Interviewer: The starting design is a nanobody against a DUF4142 domain-containing protein from Sphingomonadales.

The target sequence is: MKKLHLILGFTSALALSACGGNETTTTTTNTVTTDNGVVVPADANLADNALTTGEPLSPAQKFVNEVGASDYFEVEAGKIAQDKAKAQTLKDFGKLMVEHHNASTEKLKTAAGKASPVIAPNPALNTEQEANLEALRQADDAAFDALYKTQQVAAHEKALAAVKAYAAGGEVAELKAFAKEAEKVVQAHLTKIKSL

The nanobody sequence is: QWQLVESGGGLVQAGGSLRLSCTASGFIYEIVYDAWYRQTAGNEREWVAFILPDGITGYAKSVKGRFTISRDNAKNTVYLQMNSLKPEDTAVYYCATWVKDSSGGFTLHWGQGTPVTVSS

Backbone model:
Amino acid sequence: MKKLHLILGFTSALALSACGGNETTTTTTNTVTTDNGVVVPADANLADNALTTGEPLSPAQKFVNEVGASDYFEVEAGKIAQDKAKAQTLKDFGKLMVEHHNASTEKLKTAAGKASPVIAPNPALNTEQEANLEALRQADDAAFDALYKTQQVAAHEKALAAVKAYAAGGEVAELKAFAKEAEKVVQAHLTKIKSL
Amino acid sequence: QWQLVESGGGLVQAGGSLRLSCTASGFIYEIVYDAWYRQTAGNEREWVAFILPDGITGYAKSVKGRFTISRDNAKNTVYLQMNSLKPEDTAVYYCATWVKDSSGGFTLHWGQGTPVTVSS
């Protein structure tokens, strides 16, 4: 107990573990404020970019927040790659990520604005996304390209699963249509990064 | 259940060395990468190093040349050898493992943290 610094008293991580079975543990406070003012909740899982109010989020609101945060992550990672990647193909991929994920964010806002009730995106990065950006900023020249490619494959596989799920079972028609189109773009990105 | 258990921290004088270990237990799926992070009081968590399954490693500029990450796959253990330690290396060190499960989900697992204090 010592030192682990209690920056914030968030945690309900529970103890006990047994061997076998799944455990996701994020026990220290991981609430961070990004330089652009976005507050990141301490929960670090794909399905829950919860608002700080504690109210349950609808599936549509969760989807919009997740896609918005993913787009923001990809834009920031892509800017870093344009600067730091050694391979020109990865610099070009970073530029593509900046362009396509900025466009995705505008399409998301439009689709969310047509929902009833209207859904406002709240694209807070989660602790996983913040850790991955920090790693890209700090990576040395020898490591950057491998790290960026590894992160991009994993992030796009995760995004593909999310947009497929919402396209199939989402409750808001405008967001389902967005998810169906996003699926095509995310698949193309994933195919491209795997080839590099 | 998946757990990461860190060890090897402690108090050391500047110029000294420590080796941190992080052992995973529980059922293992696919590892995307292993990493070490550190956090000082009042500051954001700082990435330190990563290792990919194929052995590619990378380091933060502040530790390159002094720290070495490695992995023993038979023991499911990741190490951080820290040499030429400086007072500014004082922090709580966390291992992290990003894993992919069989359903296509991804989870970032964190260890509990192990304190390192480097006295001048």
């Amino acid at each position: 107990m010592k030192k682990l610094h209690l920056i914030l008293g968030f945690t309900s991580a529970l103890a006990l573990s047994a061997c076998g079975g799944n455990e996701t543990t994020t026990t220290t406070t991981n609430t961070v404020t990004t330089d652009n003012g976005v507050v990141v909740p301490a929960d670090a899982n794909l399905a829950d970019n919860a608002l700080t109010t504690g109210e349950p989020l609808s599936p549509a609101q969760k989807f919009v927040n997740e896609v918005g945060a993913s787009d923001y992550f990809e834009v920031e990672a892509g800017k870093i790659a344009q600067d730091k990647a050694k391979a020109q193909t990865l610099k070009d991929f970073g530029k593509l990520m900046v362009e396509h994920h900025n466009a995705s964010t505008e399409k998301l806002k439009t689709a969310a604005g047509k929902a009833s009730p209207v859904i406002a995106p709240n694209p807070a990065l989660n602790t996983e996304q913040e850790a991955n950006l920090e790693a890209l900023r700090q990576a040395d020249d020898a490591a950057f390209d491998a790290l960026y490619k590894t992160q991009q494959v994993a992030a796009h596989e995760k995004a593909l699963a999310a947009v497929k799920a919402y396209a199939a079972g989402g409750e808001v028609a405008e967001l389902k249509a967005f998810a169906k189109e996003a699926e095509k773009v995310v698949q193309a990105h994933l195919t491209k990064i795997k080839s590099l | 259940q998946w757990q990461l258990v860190e060890s090897g921290g402690g108090l050391v004088q500047a110029g000294g060395s420590l080796r941190l270990s992080c052992t995973a237990s529980g059922f293992i799926y696919e590892i995307v990468y292993d990493a070490w992070y550190r956090q000082t009081a009042g500051n954001e968590r700082e990435w330190v190093a990563f290792i990919l399954p194929d052995g590619i490693t990378g380091y933060a500029k502040s530790v390159k040349g002094r720290f070495t990450i490695s992995r023993d796959n038979a023991k499911n253990t990741v190490y951080l050898q820290m040499n030429s330690l400086k007072p500014e290396d004082t922090a709580v060190y966390y291992c992290a493992t990003w894993v992919k499960d069989s359903s296509g989900g991804f989870t970032l697992h964190w260890g509990q943290g192990t304190p390192v204090t480097v006295s001048s």

How does it sit?

Designer: It lies across a mostly helical surface. All structures and outcomes here are computed rather than measured, with each effect drawn from comparing predicted interfaces. Numbering runs sequentially along each chain, not by an antibody scheme.

The binder's framework residues Y37, W47 and W110 cover the target from A131 to A139, and K64 forms a salt bridge with target D140. CDR2 rests on target A143, A146, L147 and T150. CDR1 reaches target N132 and A154, while CDR3 spans target E128, N132, A154, E157 and K158.

Interviewer: What do G105I, F106G and T107N do together in CDR3?

Designer: Predicted binding is much stronger, and this mutant becomes the baseline. Previously only F106 of the three made steady contact, against target A154, E157 and K158. In the shifted pose, I105 lies against target K158 and A161, while N107 and the G106 backbone hydrogen-bond to K158. Binder L108 also gains a backbone hydrogen bond to target E128. Surrounding the lysine probably helps, though no single edit can take the credit.

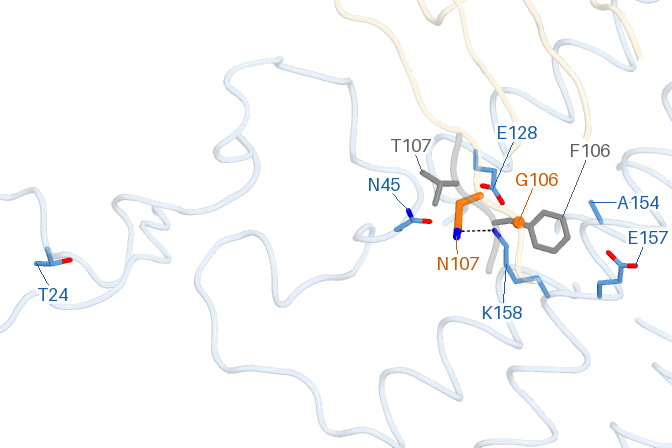
F106G and T107N, with old side chains gray, new ones orange and target residues blue, including A154, E157 and K158. Throughout, dashed lines are the polar contacts of just the one model drawn; the text counts only contacts that most of the models share.

Interviewer: How about V32A in CDR1, with W98M and G106W in CDR3?

Designer: The calculation disfavors that mutant. A32 keeps only a glancing contact with target T150, and M98 holds target E128 but gives up N132 and A154. W106 reaches target A154 and E157, yet the pose moves and binder I105 and N107 lose their contacts. The bulky tryptophan may disrupt that loop's fit.

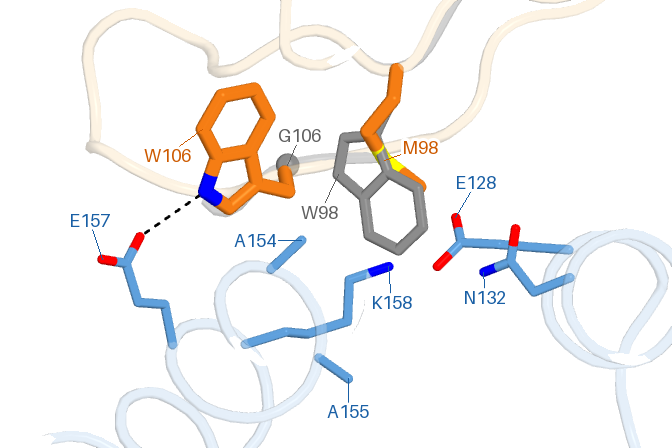
W98M and G106W near target E128, N132, A154, E157 and K158.

Interviewer: And K100E in CDR3?

Designer: The modelled interaction gets far weaker. K100 forms a salt bridge with target E157, so a glutamate would put two negative charges together. Repulsion is a likely explanation, although the mutant has no reliable pose to inspect.

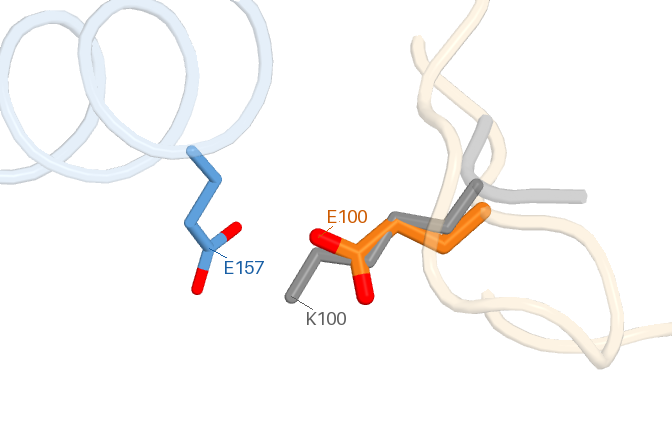
K100E laid onto the baseline's pose, beside target E157.

Interviewer: What about I56M in CDR2?

Designer: Predicted binding is essentially unchanged, so I56 stays. Isoleucine grazes target A146, and methionine rests on it more fully as the pose shifts, with no apparent benefit.

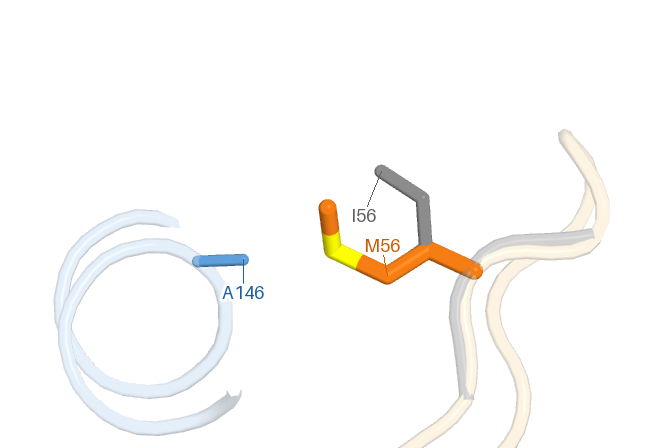
I56M beside target A146, with the old binder laid onto the new pose.

Interviewer: Suppose V32A and G106W come with W98Q.

Designer: That mutant is predicted to bind much more weakly. Q98 trades the tryptophan's packing for a hydrogen bond to target E128. Again A32 only brushes target T150, W106 reaches A154 and E157, and binder N107 loses its bond to target K158. Only position 98 differs from the earlier combination, which suggests that a nonpolar side chain suits it better than an amide.

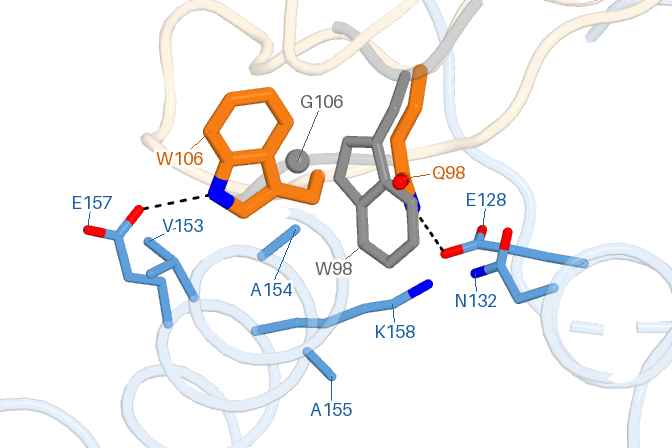
W98Q and G106W near target E128, N132, A154, E157 and K158.

Interviewer: What happens with F50I in CDR2?

Designer: It is strongly disfavored by the calculation. Phenylalanine covers target A143 and L147, whereas isoleucine reaches only L147. The broad ring seems better shaped to span this hydrophobic patch.

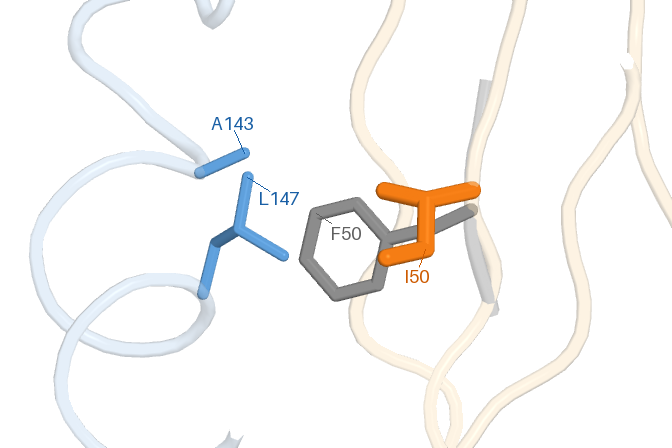
F50I with target A143 and L147.

Interviewer: And Y33T in CDR1?

Designer: Predicted binding is far weaker. Y33 hydrogen-bonds to target N132 and leans on T150, but the mutant cannot be placed with confidence. Threonine may be too small and polar to fill that space.

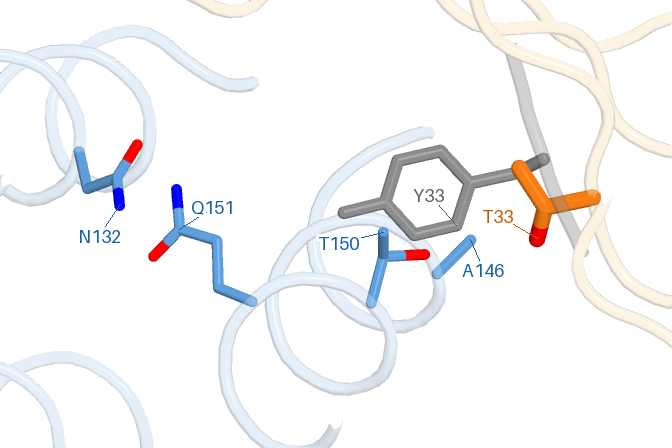
Y33T with target N132, A146, T150 and Q151.

Interviewer: What about Y33L at the same position?

Designer: This mutant is predicted to bind more tightly and becomes the baseline. Leucine gives up the hydrogen bond to target N132 and only skims L147 and T150, while the pose shifts and binder W98 gains contact with target Q151. Taken with threonine, this suggests that nonpolar bulk matters more here than a hydroxyl group.

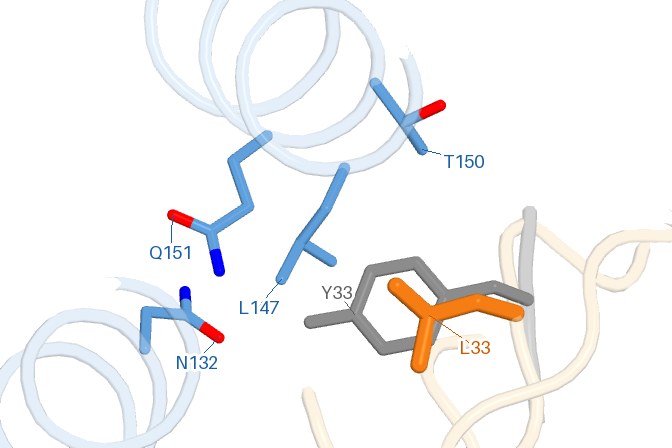
Y33L with target N132, L147, T150 and Q151.

Interviewer: How does V32A fare with W98Q and V99A in CDR3?

Designer: The modelled interaction gets weaker. Q98 hydrogen-bonds to target E128 and keeps A154, but loses N132 and Q151. A32 loses a faint contact with target A154, and position 99 has no steady partner either way. The shifted pose also breaks binder Y59's backbone bond to target D140 and brings binder E44 near the like-charged target E130. The edits' shares cannot be separated.

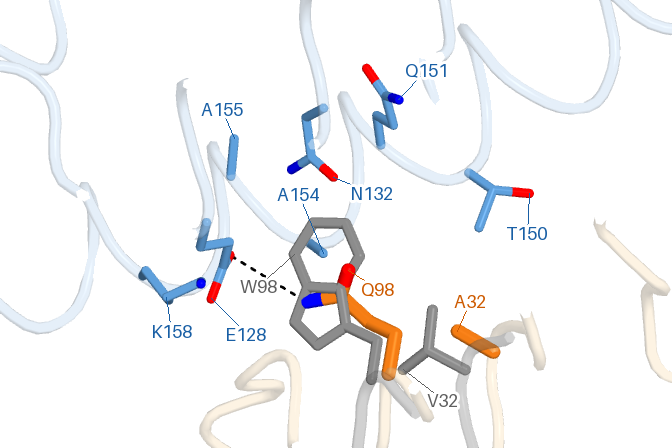
W98Q and V32A near target E128, N132, T150, Q151 and A154.

Interviewer: What of F50Y in CDR2, with N107F and L108I in CDR3?

Designer: The calculation disfavors it heavily, and no dependable pose emerges. Phenylalanine cannot make N107's side-chain hydrogen bond to target K158. Tyrosine adds a hydroxyl near the nonpolar target A143 and L147, and isoleucine alters the branching beside target E128. Any of these could contribute.

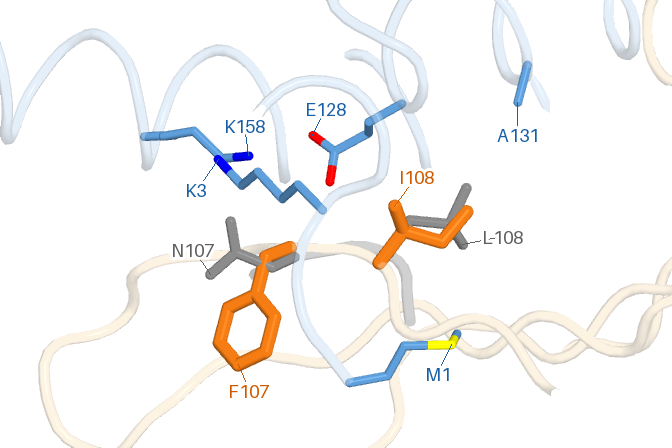
N107F and L108I laid onto the baseline's pose, near target E128, A131 and K158.

Interviewer: And G104K in CDR3?

Designer: The modelled interaction stays about level, so G104 remains. Glycine lightly touches target E157, but lysine forms no salt bridge or other steady contact. Elsewhere, binder L52 gains target A146, while contact with target D140 thins. An opposite charge nearby does not guarantee pairing.

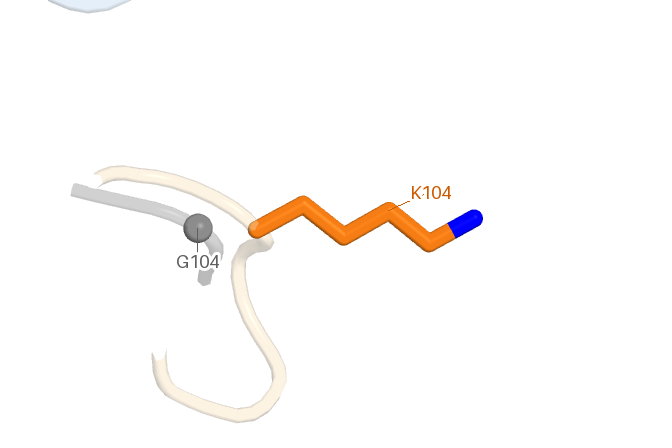
G104K, with no target residue close enough to be drawn.

Interviewer: What do W98M, I105V and G106W do together in CDR3?

Designer: Predicted binding is much weaker, and the pose is too uncertain to read. In the baseline, W98 touches target E128, N132, Q151 and A154, while I105 and G106 engage target K158. Every mutant containing G106W has fared poorly, which casts suspicion on it without isolating it.

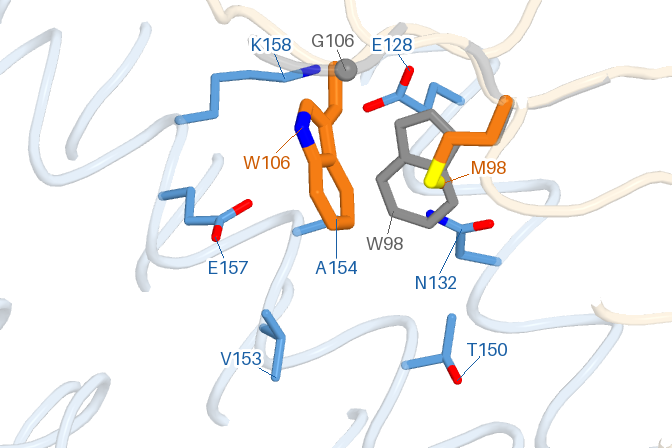
G106W and W98M laid onto the baseline's pose, near target E128, N132, A154, E157 and K158.

Interviewer: How about V32L in CDR1?

Designer: It is predicted to bind more weakly. Both side chains just graze target T150 and A154, so the local contacts do not explain it. The shifted pose might: binder L52 moves from target T150 to A146, and binder Y59 loses its bond to target D140.

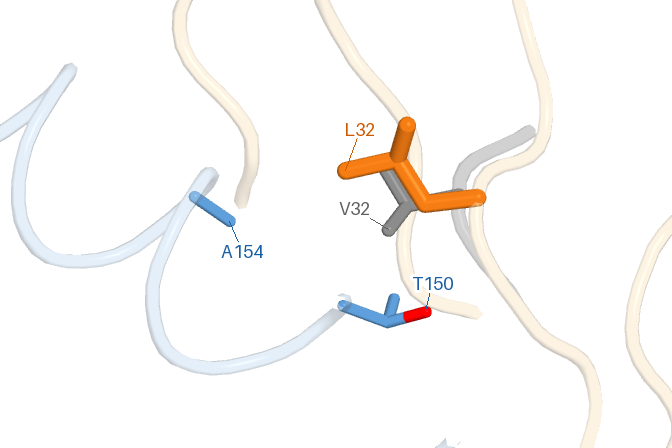
V32L with target T150 and A154.

Interviewer: And W98M alone?

Designer: The modelled interaction gets stronger, and the edit joins the baseline. Methionine keeps target E128 but loses N132, Q151 and A154, and binder Y59's backbone bond also disappears as the pose shifts. Those losses do not account for a gain; perhaps a flexible nonpolar chain lets CDR3 settle more easily. The earlier mutants containing W98M probably suffer from the accompanying edits.

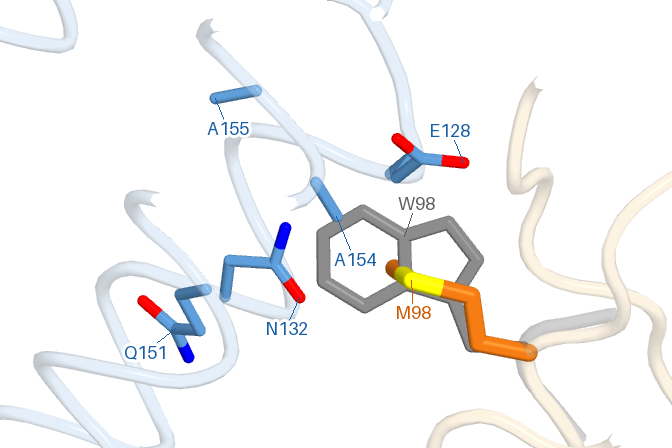
W98M with target E128, N132, Q151, A154 and A155.

Interviewer: What does L108Y do in CDR3?

Designer: The calculation has no clear preference, so L108 stays. Both residues rest against target E128 and hydrogen-bond to it through their backbone. Tyrosine adds packing and a hydrogen bond with target N132, which may merely repay the cost of taking its hydroxyl out of water.

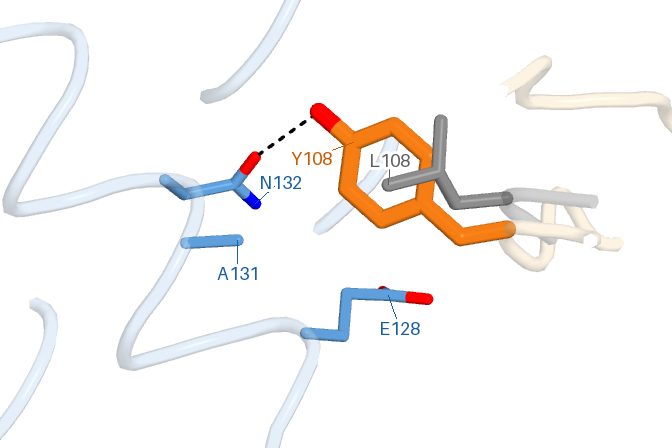
L108Y with target E128, A131 and N132.

Interviewer: Which design comes out best overall?

Designer: The one carrying Y33L, W98M, G105I, F106G and T107N. It has a confidently modelled interface and is predicted to bind far more tightly than the start.

Its sequence is: QWQLVESGGGLVQAGGSLRLSCTASGFIYEIVLDAWYRQTAGNEREWVAFILPDGITGYAKSVKGRFTISRDNAKNTVYLQMNSLKPEDTAVYYCATMVKDSSGIGNLHWGQGTPVTVSS

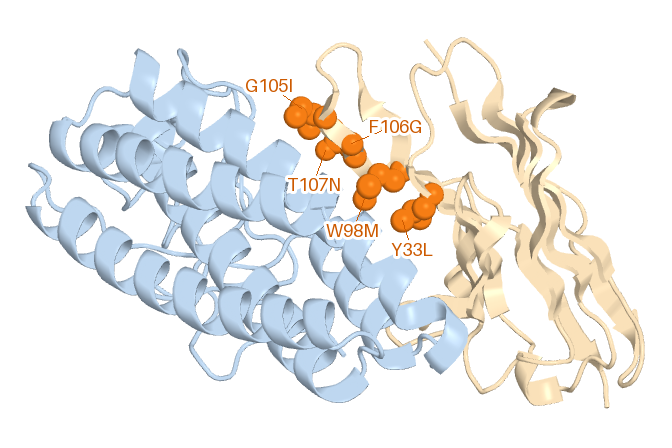
The whole final complex, with the target pale blue, the binder pale orange and side chains that differ from the start as orange spheres.

Interviewer: So what does this target want from a binder?

Designer: The predictions favor phenylalanine at binder position 50 over target A143 and L147, and a positive lysine at 100 facing target E157. They favor I105, G106 and N107 as a set around target K158, and medium-sized nonpolar side chains at 33 and 98, leucine and methionine respectively. Framework Y37, W47, K64 and W110 also carry the modelled interface, though no mutant tests them. Binder positions 56, 104 and 108 tolerate the edits tried.

The predictions argue against a negative charge at 100, isoleucine at 50, threonine at 33 and leucine in place of valine at 32. Glutamine at 98 and tryptophan at 106 also look best avoided, though both appear only in combinations.